A minibinder on thiamine-phosphate synthase, one substitution at a time

Our target was thiamine-phosphate synthase from Erythrobacter litoralis, an enzyme of vitamin B1 synthesis, and the binder was a 94-residue minibinder. Nobody made or tested any of these proteins: the structures were modelled, and every statement about binding is a prediction.

The target sequence, possibly one domain of the enzyme, was: MAETEIPTQLYLISPLDVRGGFPQRLERALEAGRGVVTAFQFRVKGIDQHEAARLAEPLQAICAAHDVAFVVNDSIALAKRLKADGVHLGQDDGSPKEAREQLGREAQIGVTCHASRHLAMEAGEAGADYVAFGAFFDSATKDKGDAEQPTLELLEWWSQVFEIPCVAIGGITPDNCQPLIEAGADFLAVSGAVWSGDERAAVQAFAEQIAAA
The starting design was: EDEDDDDDDDDGNNKKWFRYFRKIYEDESYYVKFEKRSKKLDFAFEFLIEMMEQIKKNGGKISETDQKELGFLGNILDAYSKKAEELLEKILKQ

This is the structural model for those sequences.
């Protein structure tokens, strides 16, 4: 009987548009997710770095107030400017070594590894603090042709063999997340399931699924 | 010598979100920590055996990818063994 296992945690990813009332929505989500939500990724596109920083600052403050890690997507430079808690890198966004040089020893560096054992092992060797596998349930991934979908076996293998945390991402909802938790996902990365409706209710539904596991 | 704030840990990082994760682990007894490390070591060896079996099925050919993965896995096995030994030493000093 495993009496002391650390439960799966929730990793919120922002919508692409965080203007308007989104800071209040984030605060509600973090309040509802106390003890379960531990990270938030700022993910916006098509804006200059000054505007990105302006939009990020209130969200970063809200995350700090709730003891939630603030992670910047793609841009090492923006993460450095904001003194973010971490950066999340795709395969074309620079290396973990470059991010570590710019951000220092305290930064959390994550890497998108898709469905690839090899990319995940390379990321770990390069100094990533977490690896992300996806997309598990994203219909947009299937619409883009030959992108491979990760298996539950990939999560099981990673979580059994390695100490570096793994994040499951892509189309995750309260209704489909249990197999990922059981397979050993350390984090569930979610966006649409939380932001497309009532964020408080969605976060609570995820928390119920994590508690039931 | 058994101070809670000993920072000779080789991973050396206190990270904000891993601080919650690491704090939970650090509150566990050395026996629980040792058991978890031993399970990781077991799984790492199982993976090594599976890789070697696959190499045999491929006629003993070791690809460039296999070489890199075997190298990293070797480092992982060394790290897990070192951590397990350190935990055993702490258990014996209790």
């Amino acid at each position: 009987m495993a009496e002391t296992e650390i439960p799966t945690q929730l990793y919120l990813i922002s919508p692409l548009d965080v203007r308007g009332g989104f800071p209040q929505r984030l605060e509600r989500a973090l309040e509802a997710g106390r003890g379960v939500v531990t990270a938030f990724q700022f993910r916006v596109k098509g804006i200059d770095q000054h505007e990105a920083a302006r939009l990020a600052e209130p969200l970063q403050a809200i995350c700090a107030a709730h003891d939630v890690a603030f992670v910047v997507n793609d841009s090492i430079a923006l993460a450095k400017r904001l003194k973010a808690d971490g950066v999340h890198l795709g395969q074309d966004d620079g290396s973990p070594k470059e991010a570590r040089e710019q951000l220092g020893r305290e930064a959390q560096i994550g890497v998108t590894c898709h469905a690839s054992r090899h990319l995940a092992m390379e990321a770990g060797e390069a100094g990533a603090d977490y690896v992300a596998f996806g997309a598990f349930f994203d219909s947009a991934t299937k619409d883009k042709g030959d992108a491979e979908q990760p298996t539950l076996e990939l999560l099981e293998w990673w979580s059994q063999v390695f100490e570096i945390p793994c994040v499951a991402i892509g189309g995750i909802t309260p209704d489909n997340c249990q197999p990922l938790i059981e397979a050993g996902a350390d984090f569930l990365a979610v966006s649409g399931a939380v932001w497309s409706g009532d964020e408080r209710a969605a976060v609570q539904a995820f928390a119920e699924q994590i508690a039931a596991a | 010598e058994d101070e809670d704030d000993d920072d000779d840990d080789d991973d050396g990082n206190n990270k904000k979100w891993f601080r919650y994760f690491r704090k939970i682990y650090e509150d566990e007894s050395y026996y629980v920590k040792f058991e978890k490390r031993s399970k990781k070591l077991d799984f790492a060896f199982e993976f090594l055996i599976e890789m070697m079996e696959q190499i045999k099925k491929n006629g003993g050919k070791i690809s460039e990818t296999d070489q890199k993965e075997l190298g990293f896995l070797g480092n992982i096995l060394d790290a897990y063994s070192k951590k397990a030994e350190e935990l055993l030493e702490k258990i014996l000093k209790q």

In its modelled pose, the starting design used a loop and three helices. In the loop, binder Trp17 sat in a largely greasy pocket made by target Tyr11, Ala39, Ala69, Gln108, Tyr130 and Phe187. Beside it, binder Lys15 and Lys16 formed salt bridges with target Asp129 and Asp85. Binder Phe21 and Ile24, on the second helix, rested on target Ile6. The third helix brought Phe47 to target Arg117, Met121 and Trp157, and the fourth laid Phe72, Ile76 and Tyr80 along the stretch from Met121 to Glu163. This was our first running best, and each candidate was judged against the running best of its moment.

The first candidate carried glycine in place of Leu73. This leucine was on the binder's fourth helix, between the contact residues Phe72 and Ile76, but had no lasting contact with the target itself. The predicted effect was strongly negative, and the starting design stayed in place. The model no longer placed residue 73 reliably, so there were no new contacts to read. Since the leucine hardly met the target, the likely reason lies within the binder: glycine has no side chain to pack and makes a helix more flexible.

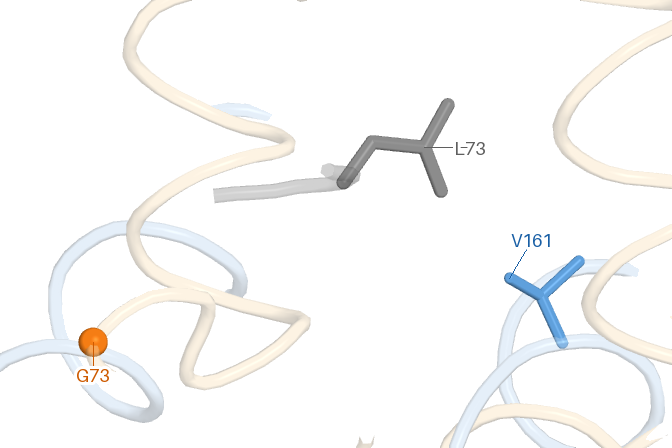
Glycine in place of Leu73, laid onto the earlier design's pose, with the old side chain in gray, the new residue in orange and target Val161 in blue. These views use one predicted model apiece and draw its polar contacts as dashes; only those that persist from model to model count as bonds in the text.

The next candidate combined three substitutions: aspartate in place of Asn13, tryptophan in place of Ile76 and tyrosine in place of Lys83. Of the old residues, only Ile76 had a steady target contact, packing against Phe162. The candidate came out behind in the prediction, so the starting design was kept. Trp76 still covered target Phe162 and reached Ile164 as well, Tyr83 found nothing to hold, and Asp13 made slight contact with target Glu106. Two negative charges near each other may have cost something there, but the three changes cannot be separated.

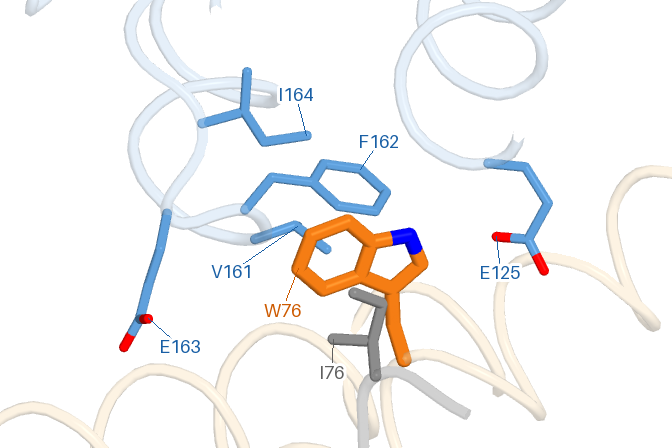
Tryptophan in place of Ile76, shown with target Glu125, Val161, Phe162, Glu163 and Ile164.

Then came tyrosine in place of Phe47 together with arginine in place of Tyr80. Phe47, on the third helix, packed against target Arg117, Met121 and Trp157. Tyr80, near the end of the fourth, packed on target Glu163, and its side chain hydrogen-bonded to the backbone of Val161 and Glu163. This pair was predicted to bind far more weakly, and the running best did not change. Neither new side chain was placed with confidence. Tyrosine puts a polar group into a mostly greasy contact and arginine gives up an aromatic ring, so either could have hurt; the pair does not tell us which.

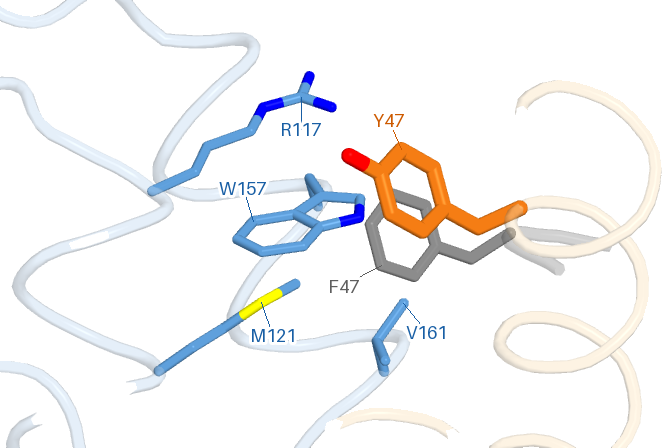
Tyrosine in place of Phe47, shown with target Arg117, Met121, Trp157 and Val161.

The following candidate put histidine in place of Phe43 and tyrosine in place of Phe72. Phe43, on the third helix, packed on target Gln160 and Val161; Phe72, on the fourth, packed on target Met121, Gly124, Glu125 and Phe162. This one outperformed the starting design in silico and became the running best. His43 kept both of the old contacts. Tyr72 kept all four of its own, and its side chain added a hydrogen bond to the backbone of target Glu125. That extra bond, gained without losing the packing, is a plausible reason, though histidine arrived at the same time and may have contributed.

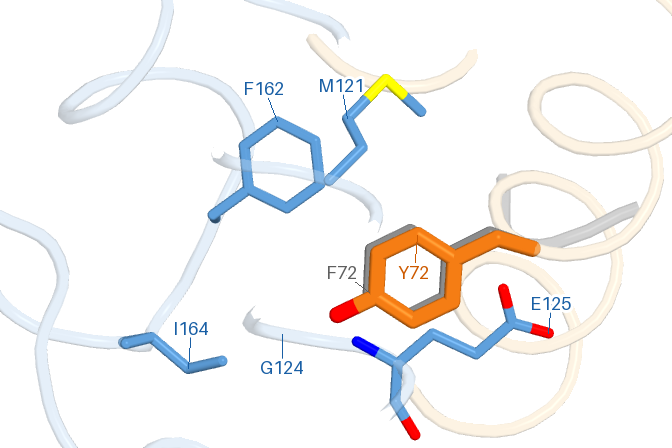
Tyrosine in place of Phe72, shown with target Met121, Gly124, Glu125, Phe162 and Ile164.

With those two changes carried forward, we came back to position 80, this time alone: phenylalanine in place of Tyr80. The tyrosine still packed on target Glu163 and still hydrogen-bonded to the backbone of Val161 and Glu163. The predicted effect was negative, and large, so the running best stood. Phenylalanine was not placed reliably. It differs from tyrosine only in lacking the hydroxyl, so the probable loss was the hydrogen bonding, which a plain ring cannot supply.

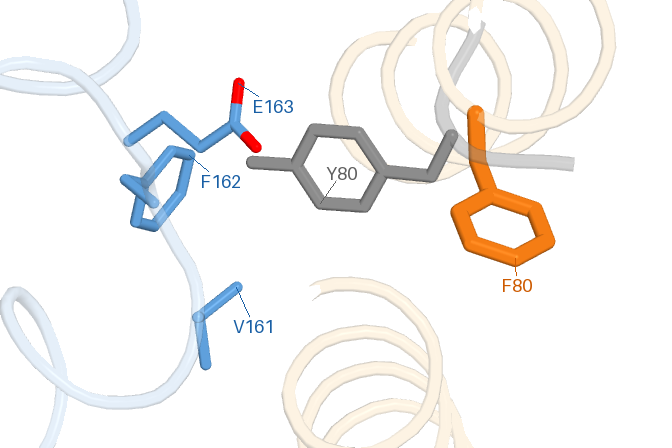
Phenylalanine in place of Tyr80, shown with target Val161, Phe162 and Glu163.

Another candidate paired that same phenylalanine in place of Tyr80 with serine in place of Asp9. Asp9 belonged to the acidic first helix and had no steady contact with the target, while Tyr80 held the contacts just described. It underperformed in silico by a wide margin, and the running best was retained. Neither new residue had a dependable position. The missing hydroxyl at 80 is again the likely reason, since that change alone had given a similar result; serine, at the least, did not make up for it.

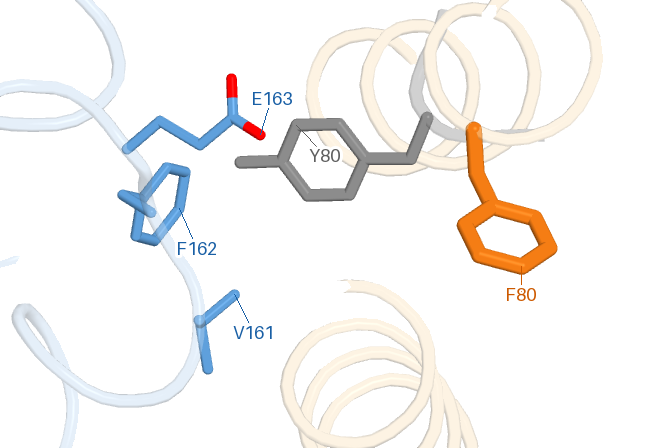
Phenylalanine in place of Tyr80, from the candidate that also carried serine in place of Asp9, with target Val161, Phe162 and Glu163.

Next we had tryptophan in place of Asp7, aspartate in place of Tyr20 and tryptophan in place of Tyr80. Asp7 had no steady target contact. Tyr20, at the start of the second helix, packed on target Ile6 and Gln9, and Tyr80 played its usual part. The candidate was predicted to bind much more weakly, leaving the running best as it was. Trp80 still packed on target Glu163 but made no hydrogen bond to the backbone. Asp20 ended up close to target Asp67, and binder Lys16 lost its salt bridge with target Asp85, while binder Tyr25 gained packing on Ile6. Repulsion between the two aspartates probably hurt, alongside the lost bonding at 80, but their shares are unknown.

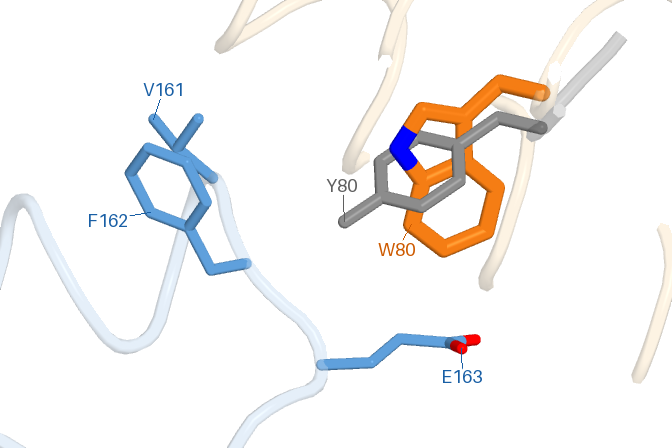
Tryptophan in place of Tyr80, shown with target Val161, Phe162 and Glu163.

We then looked at phenylalanine in place of Asn14 with tryptophan in place of Phe47. Asn14, in the loop, only grazed target Asp85 and Glu106; Phe47 packed on target Met121 and Trp157. In the prediction this candidate fell behind, and the running best was kept. Trp47 held its old partners and added target Val161 and Phe162, while Phe14 lightly touched Glu163 and Pro165. But the binder as a whole had moved: Tyr72 lost its packing on Gly124 and Phe162, and Ile24 left Ile6, although Phe18 picked up Ile6 and Gln9. One reading is that the bulkier tryptophan won local contacts at its neighbors' expense.

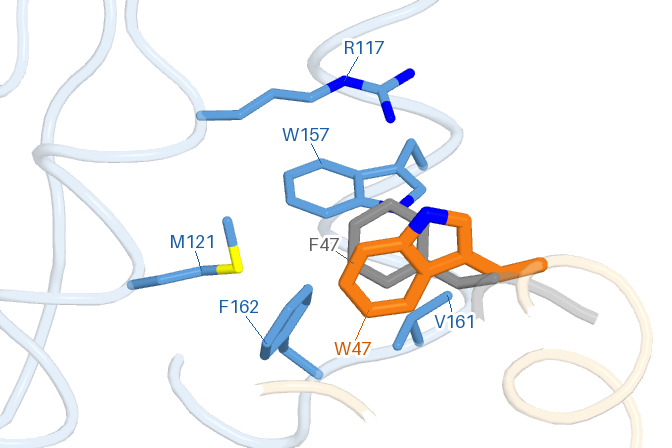
Tryptophan in place of Phe47, shown with target Arg117, Met121, Trp157, Val161 and Phe162.

A single substitution followed in the loop: methionine in place of Trp17. The tryptophan filled the pocket of target Tyr11, Ala39, Ala69, Gln108, Tyr130 and Phe187. The candidate came out ahead in the prediction and took over as the running best. Met17 kept all of those partners except Ala69, and the binder's own backbone at this position now hydrogen-bonded to target Gln108. A slimmer, flexible, still greasy side chain may simply have suited the pocket better than a large rigid one.

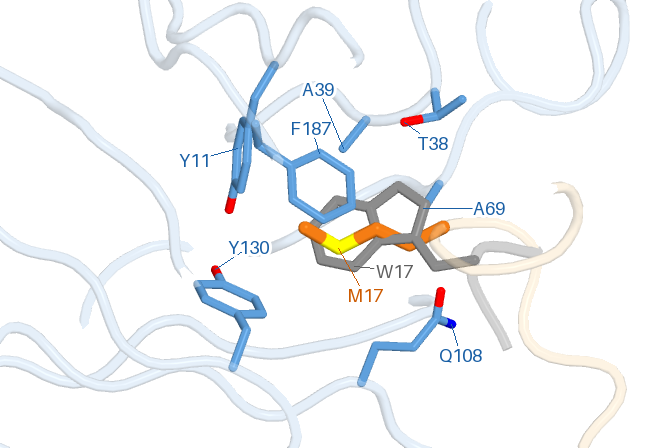
Methionine in place of Trp17, shown with target Tyr11, Thr38, Ala39, Ala69, Gln108, Tyr130 and Phe187.

With methionine in place, the next candidate had valine in place of Tyr20. The tyrosine now packed on target Gln9, Gly35 and Thr38. Valine was predicted to bind more weakly, and the running best held. Val20 kept Thr38 and gained Phe187, but lost Gln9 and Gly35. The pose shifted too, and binder Arg19 gave up its salt bridge with target Asp67. Valine is much smaller than tyrosine and has no ring, so it probably covered too little of this surface.

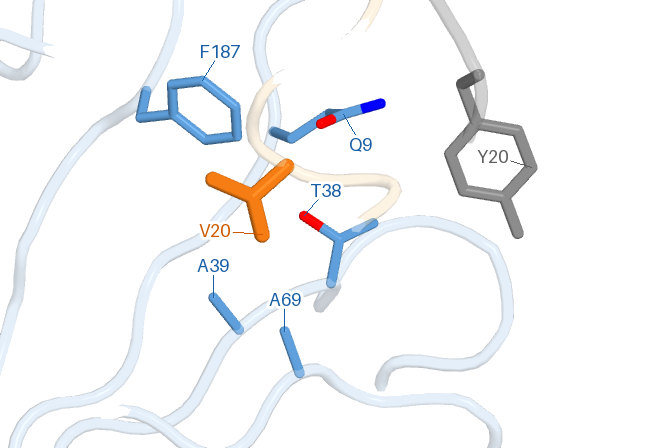
Valine in place of Tyr20, with the old binder laid onto the new pose, shown with target Gln9, Thr38, Ala39, Ala69 and Phe187.

Three substitutions came together after that: arginine in place of Asn14, arginine in place of Lys15 and valine in place of Ile24. Asn14 brushed target Glu106. Lys15 packed on target Glu106 and Gln108 and formed a salt bridge with Asp129, despite lying near the like-charged Arg100. Ile24 packed on target Ile6. The predicted effect was positive, and this became the running best. Arg15 kept everything Lys15 had done, and its side chain added a hydrogen bond to the backbone of target Ala107. Val24 touched Thr4 as well as Ile6, while Arg14 had no steady contact. Arginine can form more hydrogen bonds than lysine, which may have helped, but the gain belongs to the set.

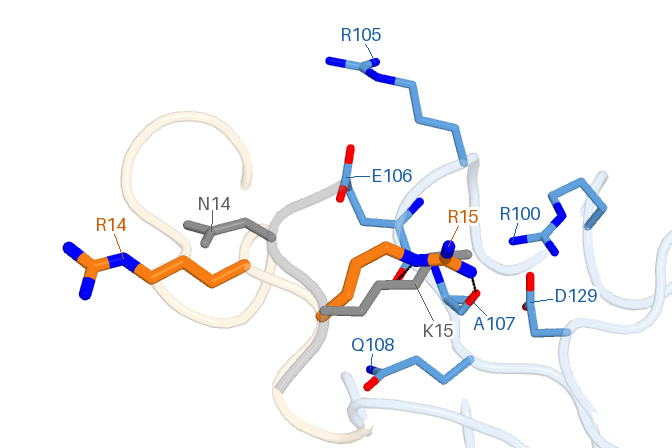
Arginine in place of Asn14 and of Lys15, shown with target Arg100, Arg105, Glu106, Ala107, Gln108 and Asp129.

The next candidate returned lysine in place of Arg15 and added methionine in place of Glu28 and lysine in place of Thr65. Arg15 held the contacts just listed, Glu28 packed on target Thr4, and Thr65 packed on target His118. The prediction put it level with the running best, which stayed. Lys15 kept the packing and the salt bridge but lost the hydrogen bond to Ala107. Met28 and Lys65 kept their partners, and binder Phe18 gained packing on Tyr130. Small losses and gains may have cancelled, so this does not show that lysine and arginine are equal at 15.

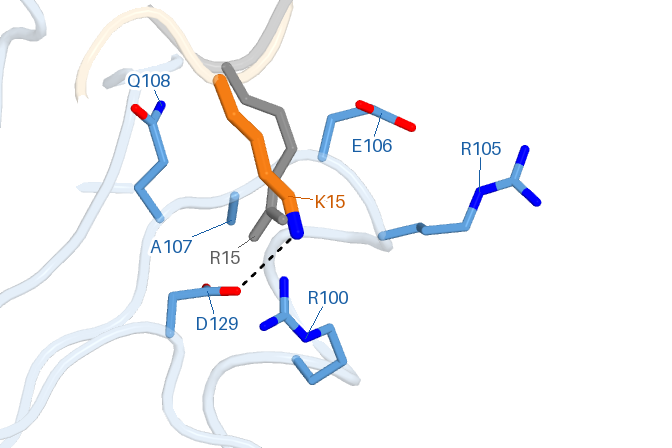
Lysine in place of Arg15, shown with target Arg100, Arg105, Glu106, Ala107, Gln108 and Asp129.

Then lysine was tried in place of Asn75, a residue of the fourth helix with no steady target contact. The predicted effect was neutral, and the running best was not replaced. Lys75 did form a new salt bridge with target Glu125. Charged groups give up water to pair, which may be why the added contact brought no visible gain.

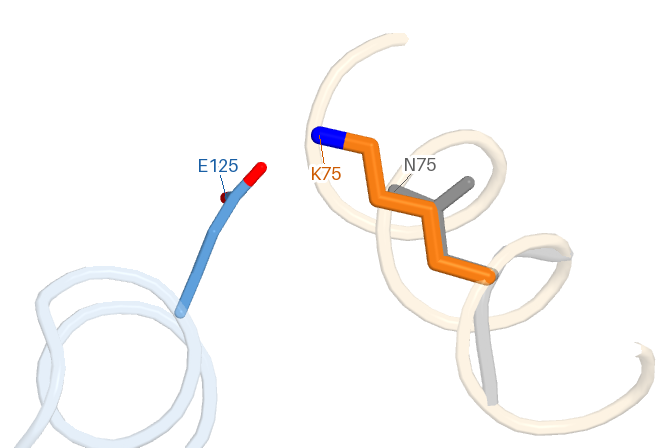
Lysine in place of Asn75, shown with target Glu125.

Three changes on the third helix came next: tyrosine in place of Lys40, methionine in place of Phe47 and arginine in place of Glu50. The side chain of Lys40 hydrogen-bonded to the backbone of target Ser159 and Phe162, and also packed on Phe162 and Glu163. Phe47 packed on Met121, Trp157 and Val161, and Glu50 formed a salt bridge with target Arg117. The candidate underperformed badly in silico, and the running best remained. None of the three was placed reliably. Arginine at 50 would set positive against positive near Arg117, a likely cost, though not one we can isolate.

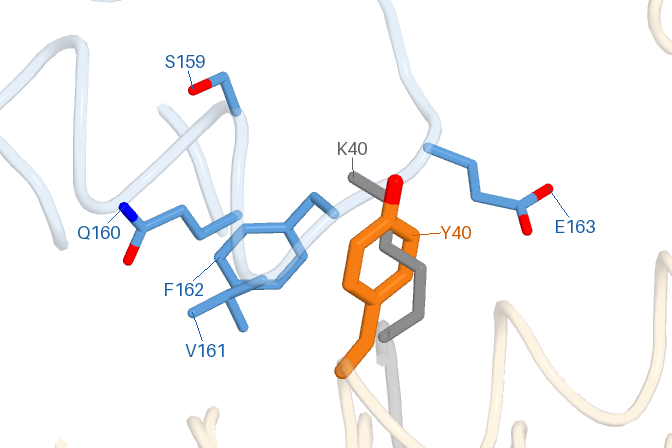
Tyrosine in place of Lys40, shown with target Ser159, Gln160, Val161, Phe162 and Glu163.

Another trio changed the loops: valine in place of Met17, glutamine in place of Phe18 and arginine in place of Glu28. Met17 sat in its pocket, with its backbone bonded to Gln108. Phe18 packed on target Gln108, Asp129, Pro165 and Phe187, and Glu28 on Thr4. This was predicted to bind far more weakly, and the running best was unchanged. The pose shifted, all three new residues lost steady contact, and Arg15 lost its salt bridge with Asp129. Replacing greasy Phe18 with polar glutamine, and methionine with shorter valine, probably weakened the loop's hold, in proportions we cannot assign.

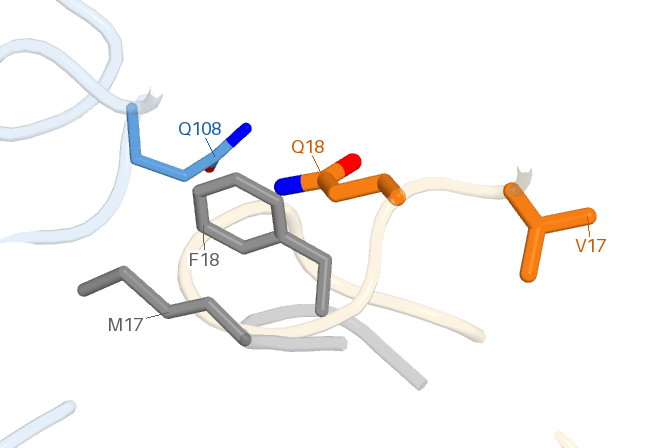
Valine in place of Met17 and glutamine in place of Phe18, with the old binder laid onto the new pose, shown with target Gln108.

The overall best was therefore the design that brought in Arg14, Arg15 and Val24, on top of Met17, His43 and Tyr72. It was predicted to bind far more tightly than the starting design, and its modelled interface was confident.

The best design was: EDEDDDDDDDDGNRRKMFRYFRKVYEDESYYVKFEKRSKKLDHAFEFLIEMMEQIKKNGGKISETDQKELGYLGNILDAYSKKAEELLEKILKQ

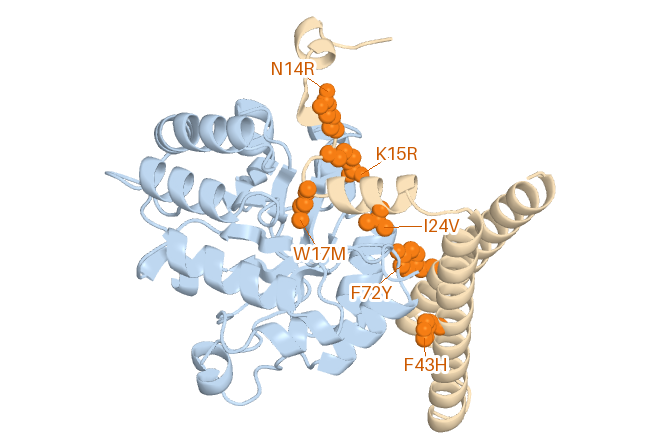
The whole final complex, with the target in pale blue, the binder in pale orange and the side chains that differ from the start as orange spheres.

What, then, did the predictions say this target wants from a binder? At position 17, they favored a slim, flexible, greasy side chain: methionine beat tryptophan on its own, while valine failed only in company. Next to it, an aromatic residue at 18 looks worth keeping, and at 15 a positive charge to meet Asp129, with arginine or lysine both workable. Position 20 favored tyrosine: valine alone did worse, and aspartate, near target Asp67, was part of a poor set.

On the fourth helix, Tyr80 gave the clearest lesson. Removing its hydroxyl alone was predicted to be very costly, and no replacement tried there did well. Tyrosine at 72 is a good choice, though it arrived with His43, and its hydrogen bond to Glu125 was no longer among the contacts of the best design. Leu73 should stay, even without touching the target.

On the third helix, phenylalanine at 47 is the safe choice, since tyrosine, tryptophan and methionine all appeared in losing sets, never alone. Lys40 and Glu50 are best kept for their bonds to the Ser159 to Phe162 backbone and to Arg117. The predictions advise against negative charge near Asp67, positive charge near Arg117 and polar groups in the greasy contacts, and they suggest that an extra salt bridge at the edge, as at 75, may add little.